Side-chain changes in a nanobody against the ACT domain-containing protein ACR

The starting design was a nanobody set against a helix and the neighbouring strands of ACR, an ACT domain-containing protein from malvids. All structures and binding effects described here were inferred by computation, and none was observed in an experiment.

Target sequence: MYAYFCCRVVIDNNACEDATVIQVDSVNKHGILLEVVQVLTDMNLTITKAYISFDGGWFMVVYNVVDNDGNKIRDKEVMDYIQSES

Starting nanobody, numbered sequentially along the chain: QVQLQESGGGLVQPGGSLRLSCAASGLTDSILLEGWFRQAPGKEREFVAMIMLQINIPDYADSVKGRFTISRDNGKNTVYLQMDSLKPEDTAVYYCAALDYDDDDDDYDDLYDSWGQGTQVTVSS

Backbone model:
Amino acid sequence: MYAYFCCRVVIDNNACEDATVIQVDSVNKHGILLEVVQVLTDMNLTITKAYISFDGGWFMVVYNVVDNDGNKIRDKEVMDYIQSES
Amino acid sequence: QVQLQESGGGLVQPGGSLRLSCAASGLTDSILLEGWFRQAPGKEREFVAMIMLQINIPDYADSVKGRFTISRDNGKNTVYLQMDSLKPEDTAVYYCAALDYDDDDDDYDDLYDSWGQGTQVTVSS
């Protein structure tokens, strides 16, 4: 399966004091609203804030995410998995 | 397809409250996103609020933050907009809109697939 319509995912631990910020850009609106959320939930991560926008055929969602303890995502393997599975 | 019906509009004095309802019918199993928009006469339609239904996360326009609350009925196809501390500038026709997950219908340039016909809110002394 080609990934040329796939999501662009940016994970940033410096953008928010209390949460990991995950920005997802895609032409696939169900992917950024459904599949990305499923990946985060499967890893026992909690979305605390979200917004979505649409610009020129591209959907962008910004998620603020914390782990079960309310902390930023610290585990690099978790972050790599989120980026690879989205 | 999903059909949306707004209700709860009416006439209210400044400082009053109204609760709008958006009832969804049809093939509603996969509504992902619900939003509220409003349009005053002679103005463009503007965003008011939205909620991501999977995770129950809302967002609001700056002009309504702290006064309006979007919510949903658990297990129901109804989303509410609670409007408190109403002002004359909130006077408009309020529309609800929904994004439904359906691979066949979502290849166009709009975020929302379905729109209601609107309900009038008038805030006047």

CDR2 lay along the target strand from Ile47 to Ile52, using the binder's Met50, Ile55, Ile57 and Asp59, while its Met52 reached target Leu33 and Tyr63. Leu32 of CDR1 rested on target His30. The aspartate-rich CDR3 gathered around target Lys29, with binder Tyr101 against the helix and binder Leu111 against target Ile52 and Phe59.

The first mutant, D104E, lengthened a CDR3 aspartate that had no stable contact with the target. It was predicted to be neutral, and the starting design remained the running best. The glutamate found no partner either. Elsewhere, binder Leu32 picked up target Leu33 and the salt bridge from binder Asp113 to target Lys29 disappeared, with no apparent net effect.

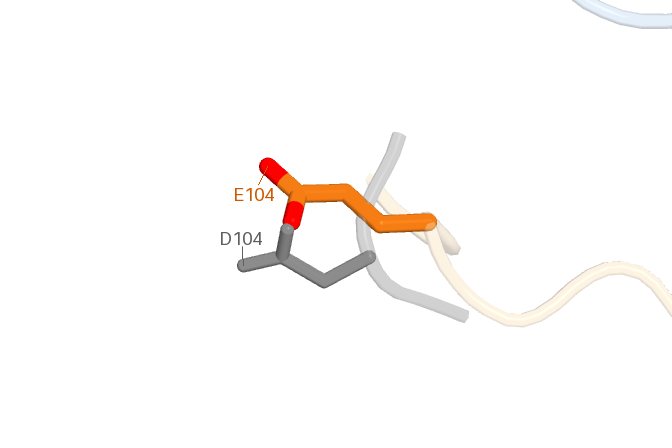
D104E, with no target residue near enough to draw; close-ups show the old side chain in gray, the new in orange and target residues in blue. The close-ups each come from a single predicted structure, whose polar contacts are dashed; the discussion ignores those that don't recur across predictions.

The next mutant combined M52F in CDR2 with D113N in CDR3. The methionine had packed against target Leu33 and Tyr63, and the aspartate had paired with target Lys29. This design ranked better and became the running best, with both changes carried forward. Phe52 lay against target Leu33, Ala50, Tyr51 and Ile52, the binder's Leu32 and Leu33 both gained contact with target Leu33, and Asn113 made no lasting contact. A flat ring plausibly suited the hydrophobic surface between helix and strand, although the two changes were not separated.

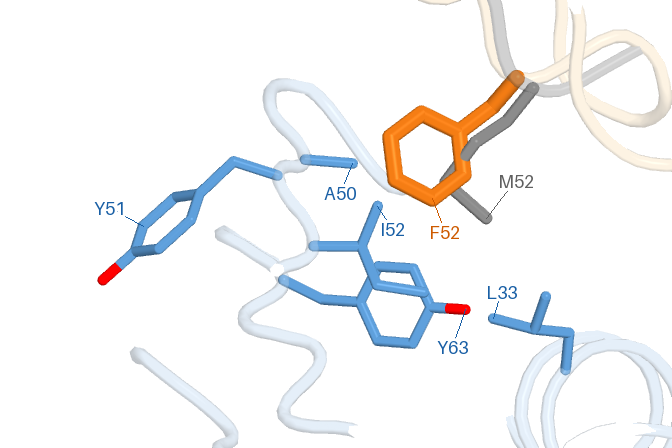
M52F beside target Leu33, Ala50, Tyr51, Ile52 and Tyr63.

I57G and Y101E followed together. Binder Ile57 had covered the target strand from Ile47 to Ala50, and Tyr101 had leaned on target His30 and Leu34. The pair ranked far worse, and no binding mode could be modelled reliably. Removing hydrophobic packing from both strand and helix could explain this, but neither change could be blamed individually.

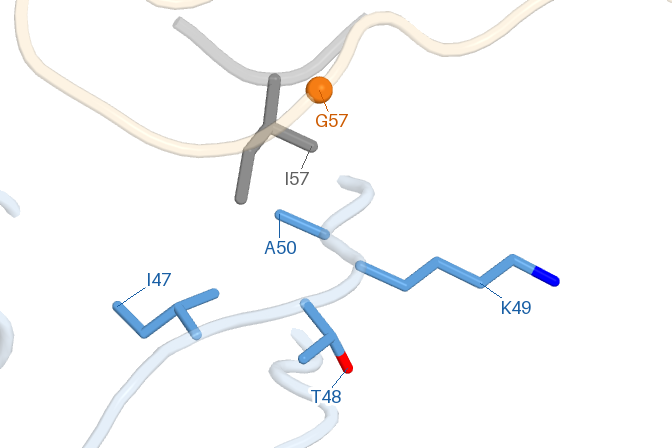
I57G, overlaid on the earlier design's pose, with target Ile47, Thr48, Lys49 and Ala50.

I55L moved a branch point in the CDR2 side chain that rested on target Ile47. It was expected to reduce affinity sharply, and the nanobody's placement became uncertain. Since leucine is about as large and as hydrophobic as isoleucine, shape was probably what mattered.

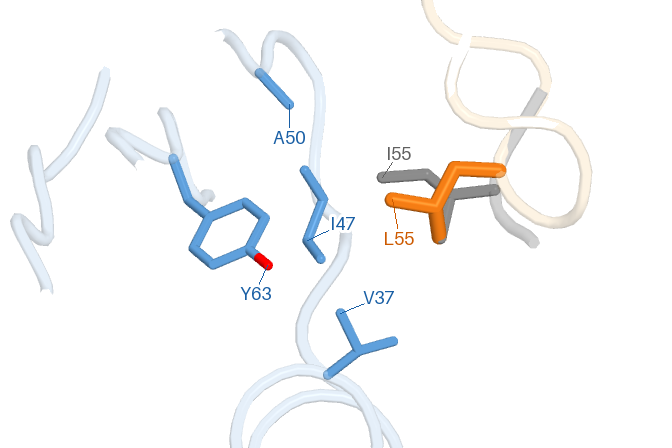
I55L among target Val37, Ile47, Ala50 and Tyr63.

In CDR1, L33Q replaced a leucine that touched the target's own Leu33 and its Ile52. The change was predicted to be strongly deleterious, leaving no dependable model of the complex. A polar amide would probably pay to shed its water between these aliphatic side chains and find no hydrogen-bonding partner in return.

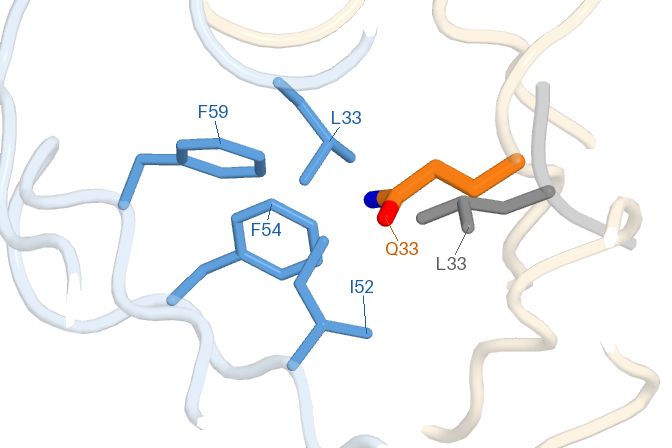
L33Q with target Leu33, Ile52, Phe54 and Phe59.

D110K reversed the charge of a CDR3 residue whose backbone hydrogen-bonded to target Lys29. The mutant ranked far worse and had no well-defined docking. A backbone bond need not depend on the side chain, so the aspartate may have helped shape the loop, or the added positive charge may have been unwelcome near the target lysine.

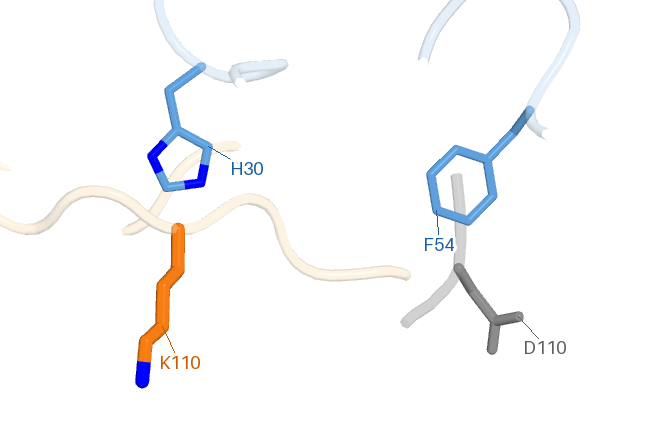
D110K, superposed on the earlier design's pose, with target His30 and Phe54.

F52I put a branched aliphatic group in place of the binder ring that spanned target Leu33 and Ala50 to Ile52. This was expected to reduce affinity, and the phenylalanine stayed. The isoleucine only grazed target Leu33, Ala50 and Tyr63, suggesting that it was too short to fill the space.

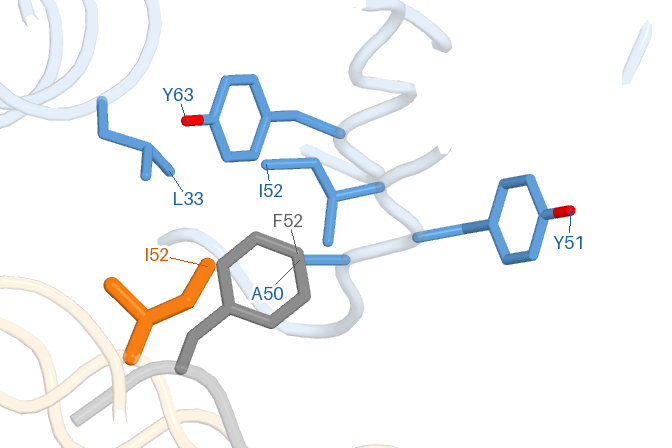
F52I against target Leu33, Ala50, Tyr51, Ile52 and Tyr63.

D109F altered a CDR3 aspartate that just brushed target Phe54. It was predicted to be very harmful. The new ring made no more than the same glancing contact, so the contacts did not explain the loss. A nearby aromatic residue on the target was evidently no guarantee of stacking.

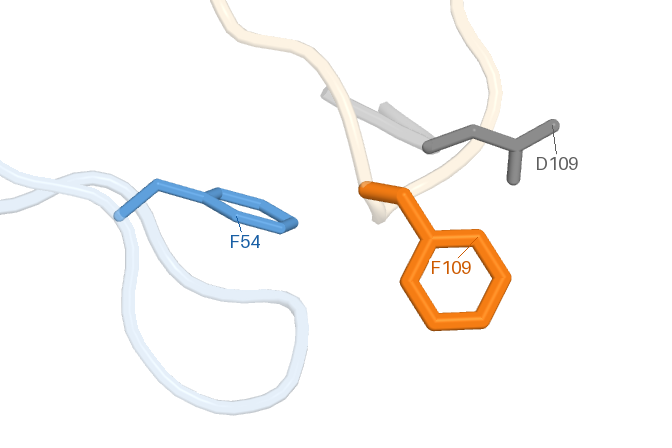
D109F near target Phe54.

F52W enlarged the binder ring lying on target Leu33, Ala50, Tyr51 and Ile52. It ranked worse than the running best. The tryptophan kept target Leu33 and Ala50 but exchanged Tyr51 and Ile52 for Val61 and Tyr63. Binder Tyr108 gained packing and a backbone-to-backbone hydrogen bond with target Gly57, while the two Leu33 side chains parted. The larger ring seemed to shift the interface in a way the new contacts did not repay.

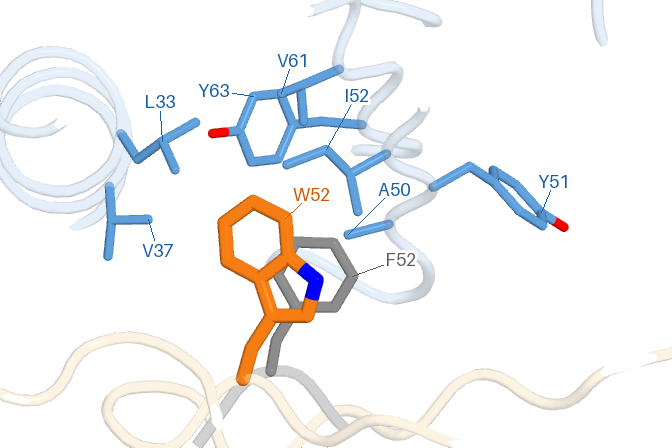
F52W with target Leu33, Val37, Ala50, Tyr51, Ile52, Val61 and Tyr63.

Y101D exchanged the CDR3 ring resting on target His30 and Leu34 for a short carboxylate. It was predicted to stabilize the complex and was adopted into the running best. Asp101 hydrogen-bonded to target His30, and binder Asp100 gained a backbone bond to target Lys29 as Asp110 lost its own. This polar end of the helix apparently favored a well-placed hydrogen bond over aromatic cover.

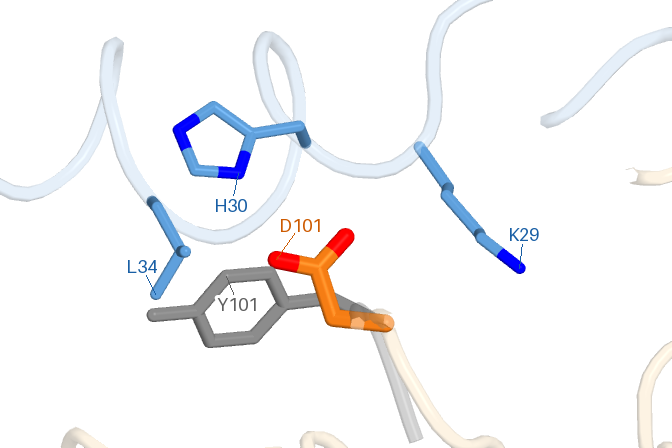
Y101D beside target Lys29, His30 and Leu34.

F52M and D100E were then made together. Binder Phe52 had packed between helix and strand, and the backbone of Asp100 had bonded to target Lys29. The combination was predicted to be highly deleterious, and no convincing complex emerged. Methionine had been compatible with docking in the starting design, which cast some suspicion on the glutamate, but the surroundings had since changed and neither was tested alone.

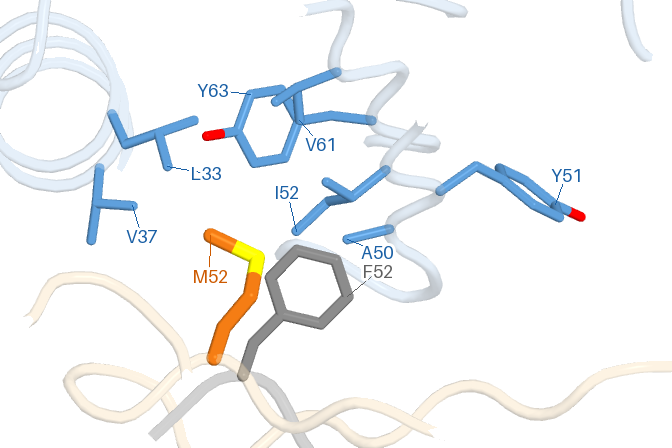
F52M with target Leu33, Val37, Ala50, Tyr51, Ile52, Val61 and Tyr63.

D101L placed a hydrophobic side chain of similar size where the binder's aspartate bonded to target His30. It was expected to reduce affinity greatly, and the binding mode was left unresolved. Leucine could supply neither the aspartate's hydrogen bond nor the earlier tyrosine's broad ring, which may be why it fared so poorly.

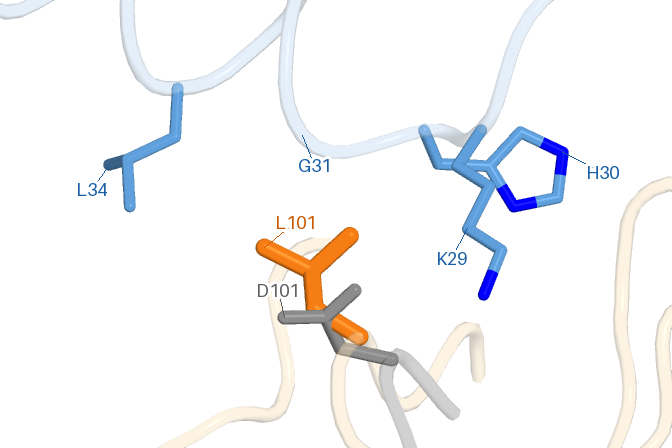
D101L near target Lys29, His30, Gly31 and Leu34.

D59V changed a CDR2 aspartate that by now only skimmed target Ala50 and Tyr51. This mutant ranked far worse and could not be placed with confidence. Such light contact did not account for the result, though the aspartate may have supported the local structure of the nanobody.

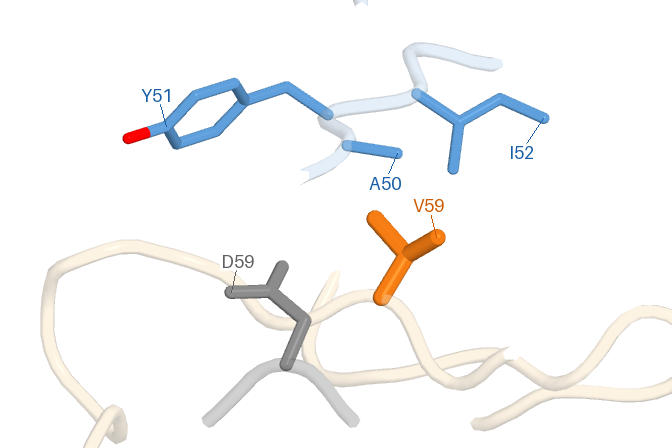
D59V alongside target Ala50, Tyr51 and Ile52.

Another mutant paired I55V with Y108F. Binder Ile55 had packed on target Val37 and Ile47, while Tyr108 had lightly touched target Phe54 and Gly57. Together they were predicted to destabilize the complex severely. Val55 scarcely reached its partners, although Phe108 settled onto target Gly57 and binder Met50 onto target Ile52. Looser packing at position 55 would fit the shape sensitivity suggested by I55L, but the lost tyrosine hydroxyl could also have contributed.

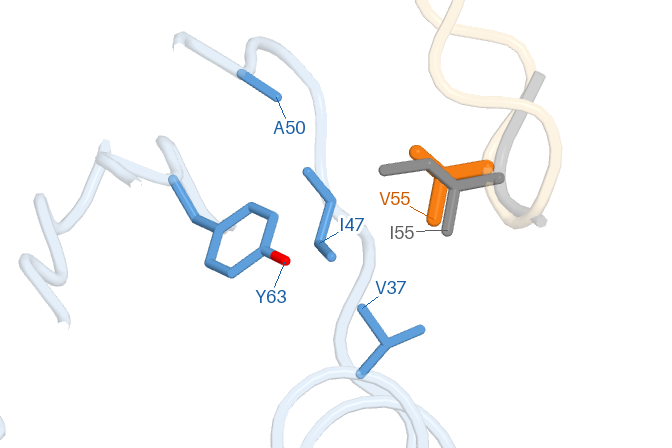
I55V among target Val37, Ile47, Ala50 and Tyr63.

L53V shortened a CDR2 residue with no persistent target contact. It was predicted to be beneficial and joined the running best. The valine did not engage the target either, but binder Leu32 now packed on target Lys29, and binder Asp102 made a backbone hydrogen bond to the same lysine. The effect was presumably indirect, through the way the loops sat together.

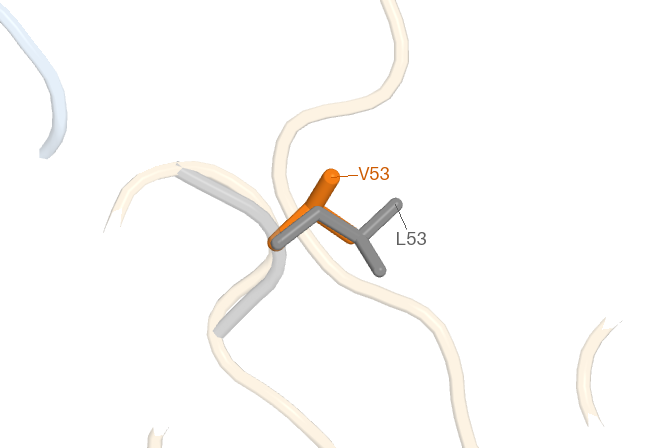
L53V, with no target residue close enough to be drawn.

D100Y and D101E changed adjacent CDR3 residues, the first bonded through its backbone to target Lys29 and the second both bonded to and packed on target His30. The mutant ranked far worse. Tyr100 hardly touched His30, and Glu101 kept the packing without the hydrogen bond. Target Lys29 traded its backbone bonds with binder residues 100 and 102 for bonds with Asp110 and Leu111, and lost binder Leu32, while Leu111 left target Phe54. The loop had apparently rearranged, and either change could have caused it.

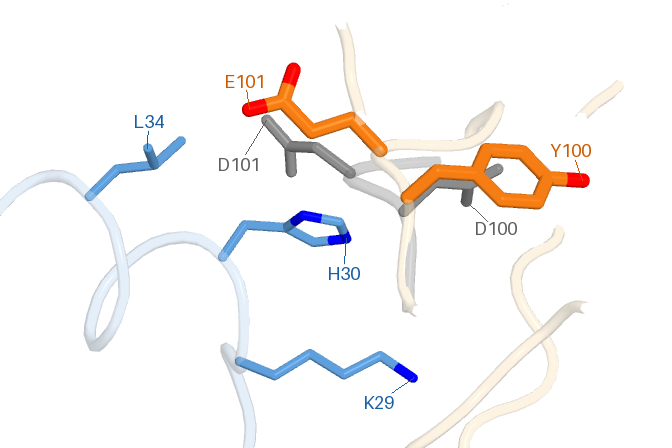
D100Y and D101E with target Lys29, His30 and Leu34.

D105S removed a charge from a CDR3 position that made no regular contact with the target. It was predicted to be harmless but no improvement, so the aspartate was retained. The serine also stayed clear of the target, consistent with a position facing solvent.

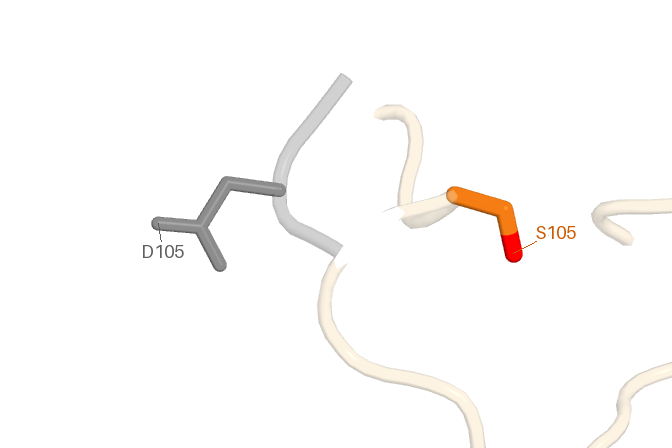
D105S, with the old binder laid onto the new pose and no target residue near enough to draw.

D110W put a bulky ring on a CDR3 residue that now only brushed target Phe54. It was predicted to be strongly harmful, and no trustworthy docking was found. With lysine also poorly tolerated here, the loop may have needed a small acidic residue, for reasons the direct contacts did not reveal.

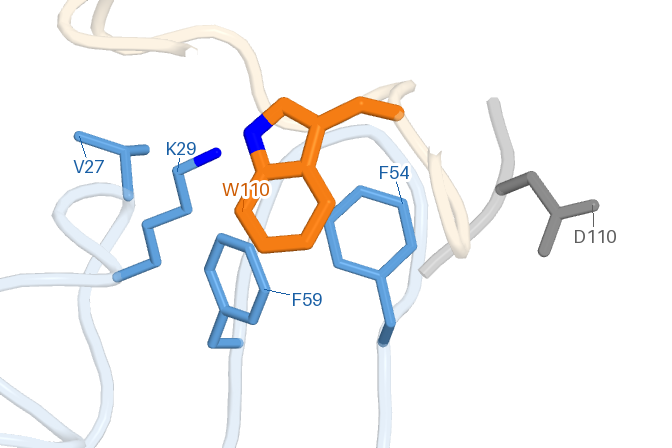
D110W, overlaid on the earlier design's pose, with target Val27, Lys29, Phe54 and Phe59.

The best design overall carried M52F, L53V, Y101D and D113N. It ranked far better than the start, and its interface was predicted with confidence.

Final sequence: QVQLQESGGGLVQPGGSLRLSCAASGLTDSILLEGWFRQAPGKEREFVAMIFVQINIPDYADSVKGRFTISRDNGKNTVYLQMDSLKPEDTAVYYCAALDDDDDDDDYDDLYNSWGQGTQVTVSS

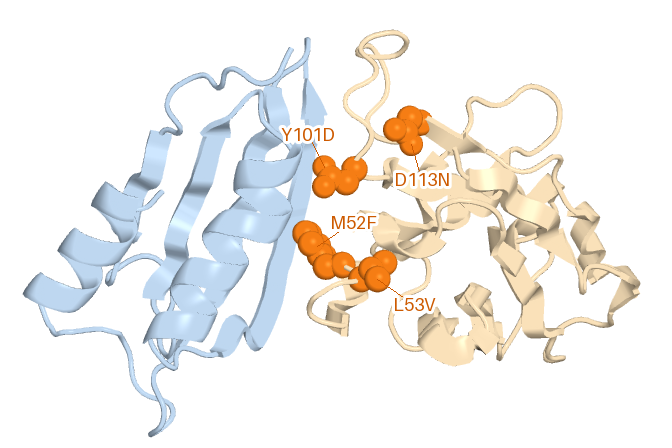
The final complex, with the target pale blue, the binder pale orange and the side chains that differ from the start as orange spheres.

The predictions favored closely fitted hydrophobic cover over the target's helix and strands. At binder position 52, phenylalanine spanned target Leu33 and Ala50 to Ile52 and ranked above both isoleucine and tryptophan. Around it, binder Leu32 and Leu33 covered target Leu33, Gln54 met target Leu34, Ile55 fitted against target Val37 and Ile47, Ile57 followed the strand, and Leu111 lay on target Ile52, Phe54 and Phe59. Valine was preferred to leucine at the non-contacting position 53.

At target Lys29 and His30, the predictions favored short polar connections, with Asp101 bonding to the histidine and the backbones of Asp100 and Asp102 to the lysine. The salt bridge from position 113 appeared dispensable, and positions 104 and 105 tolerated the polar changes tried. The predictions argued against a polar residue at binder position 33, reshaping Ile55, leucine at 101, and hydrophobic, bulky or positively charged replacements for Asp59, Asp109 and Asp110, however lightly those aspartates touched the target.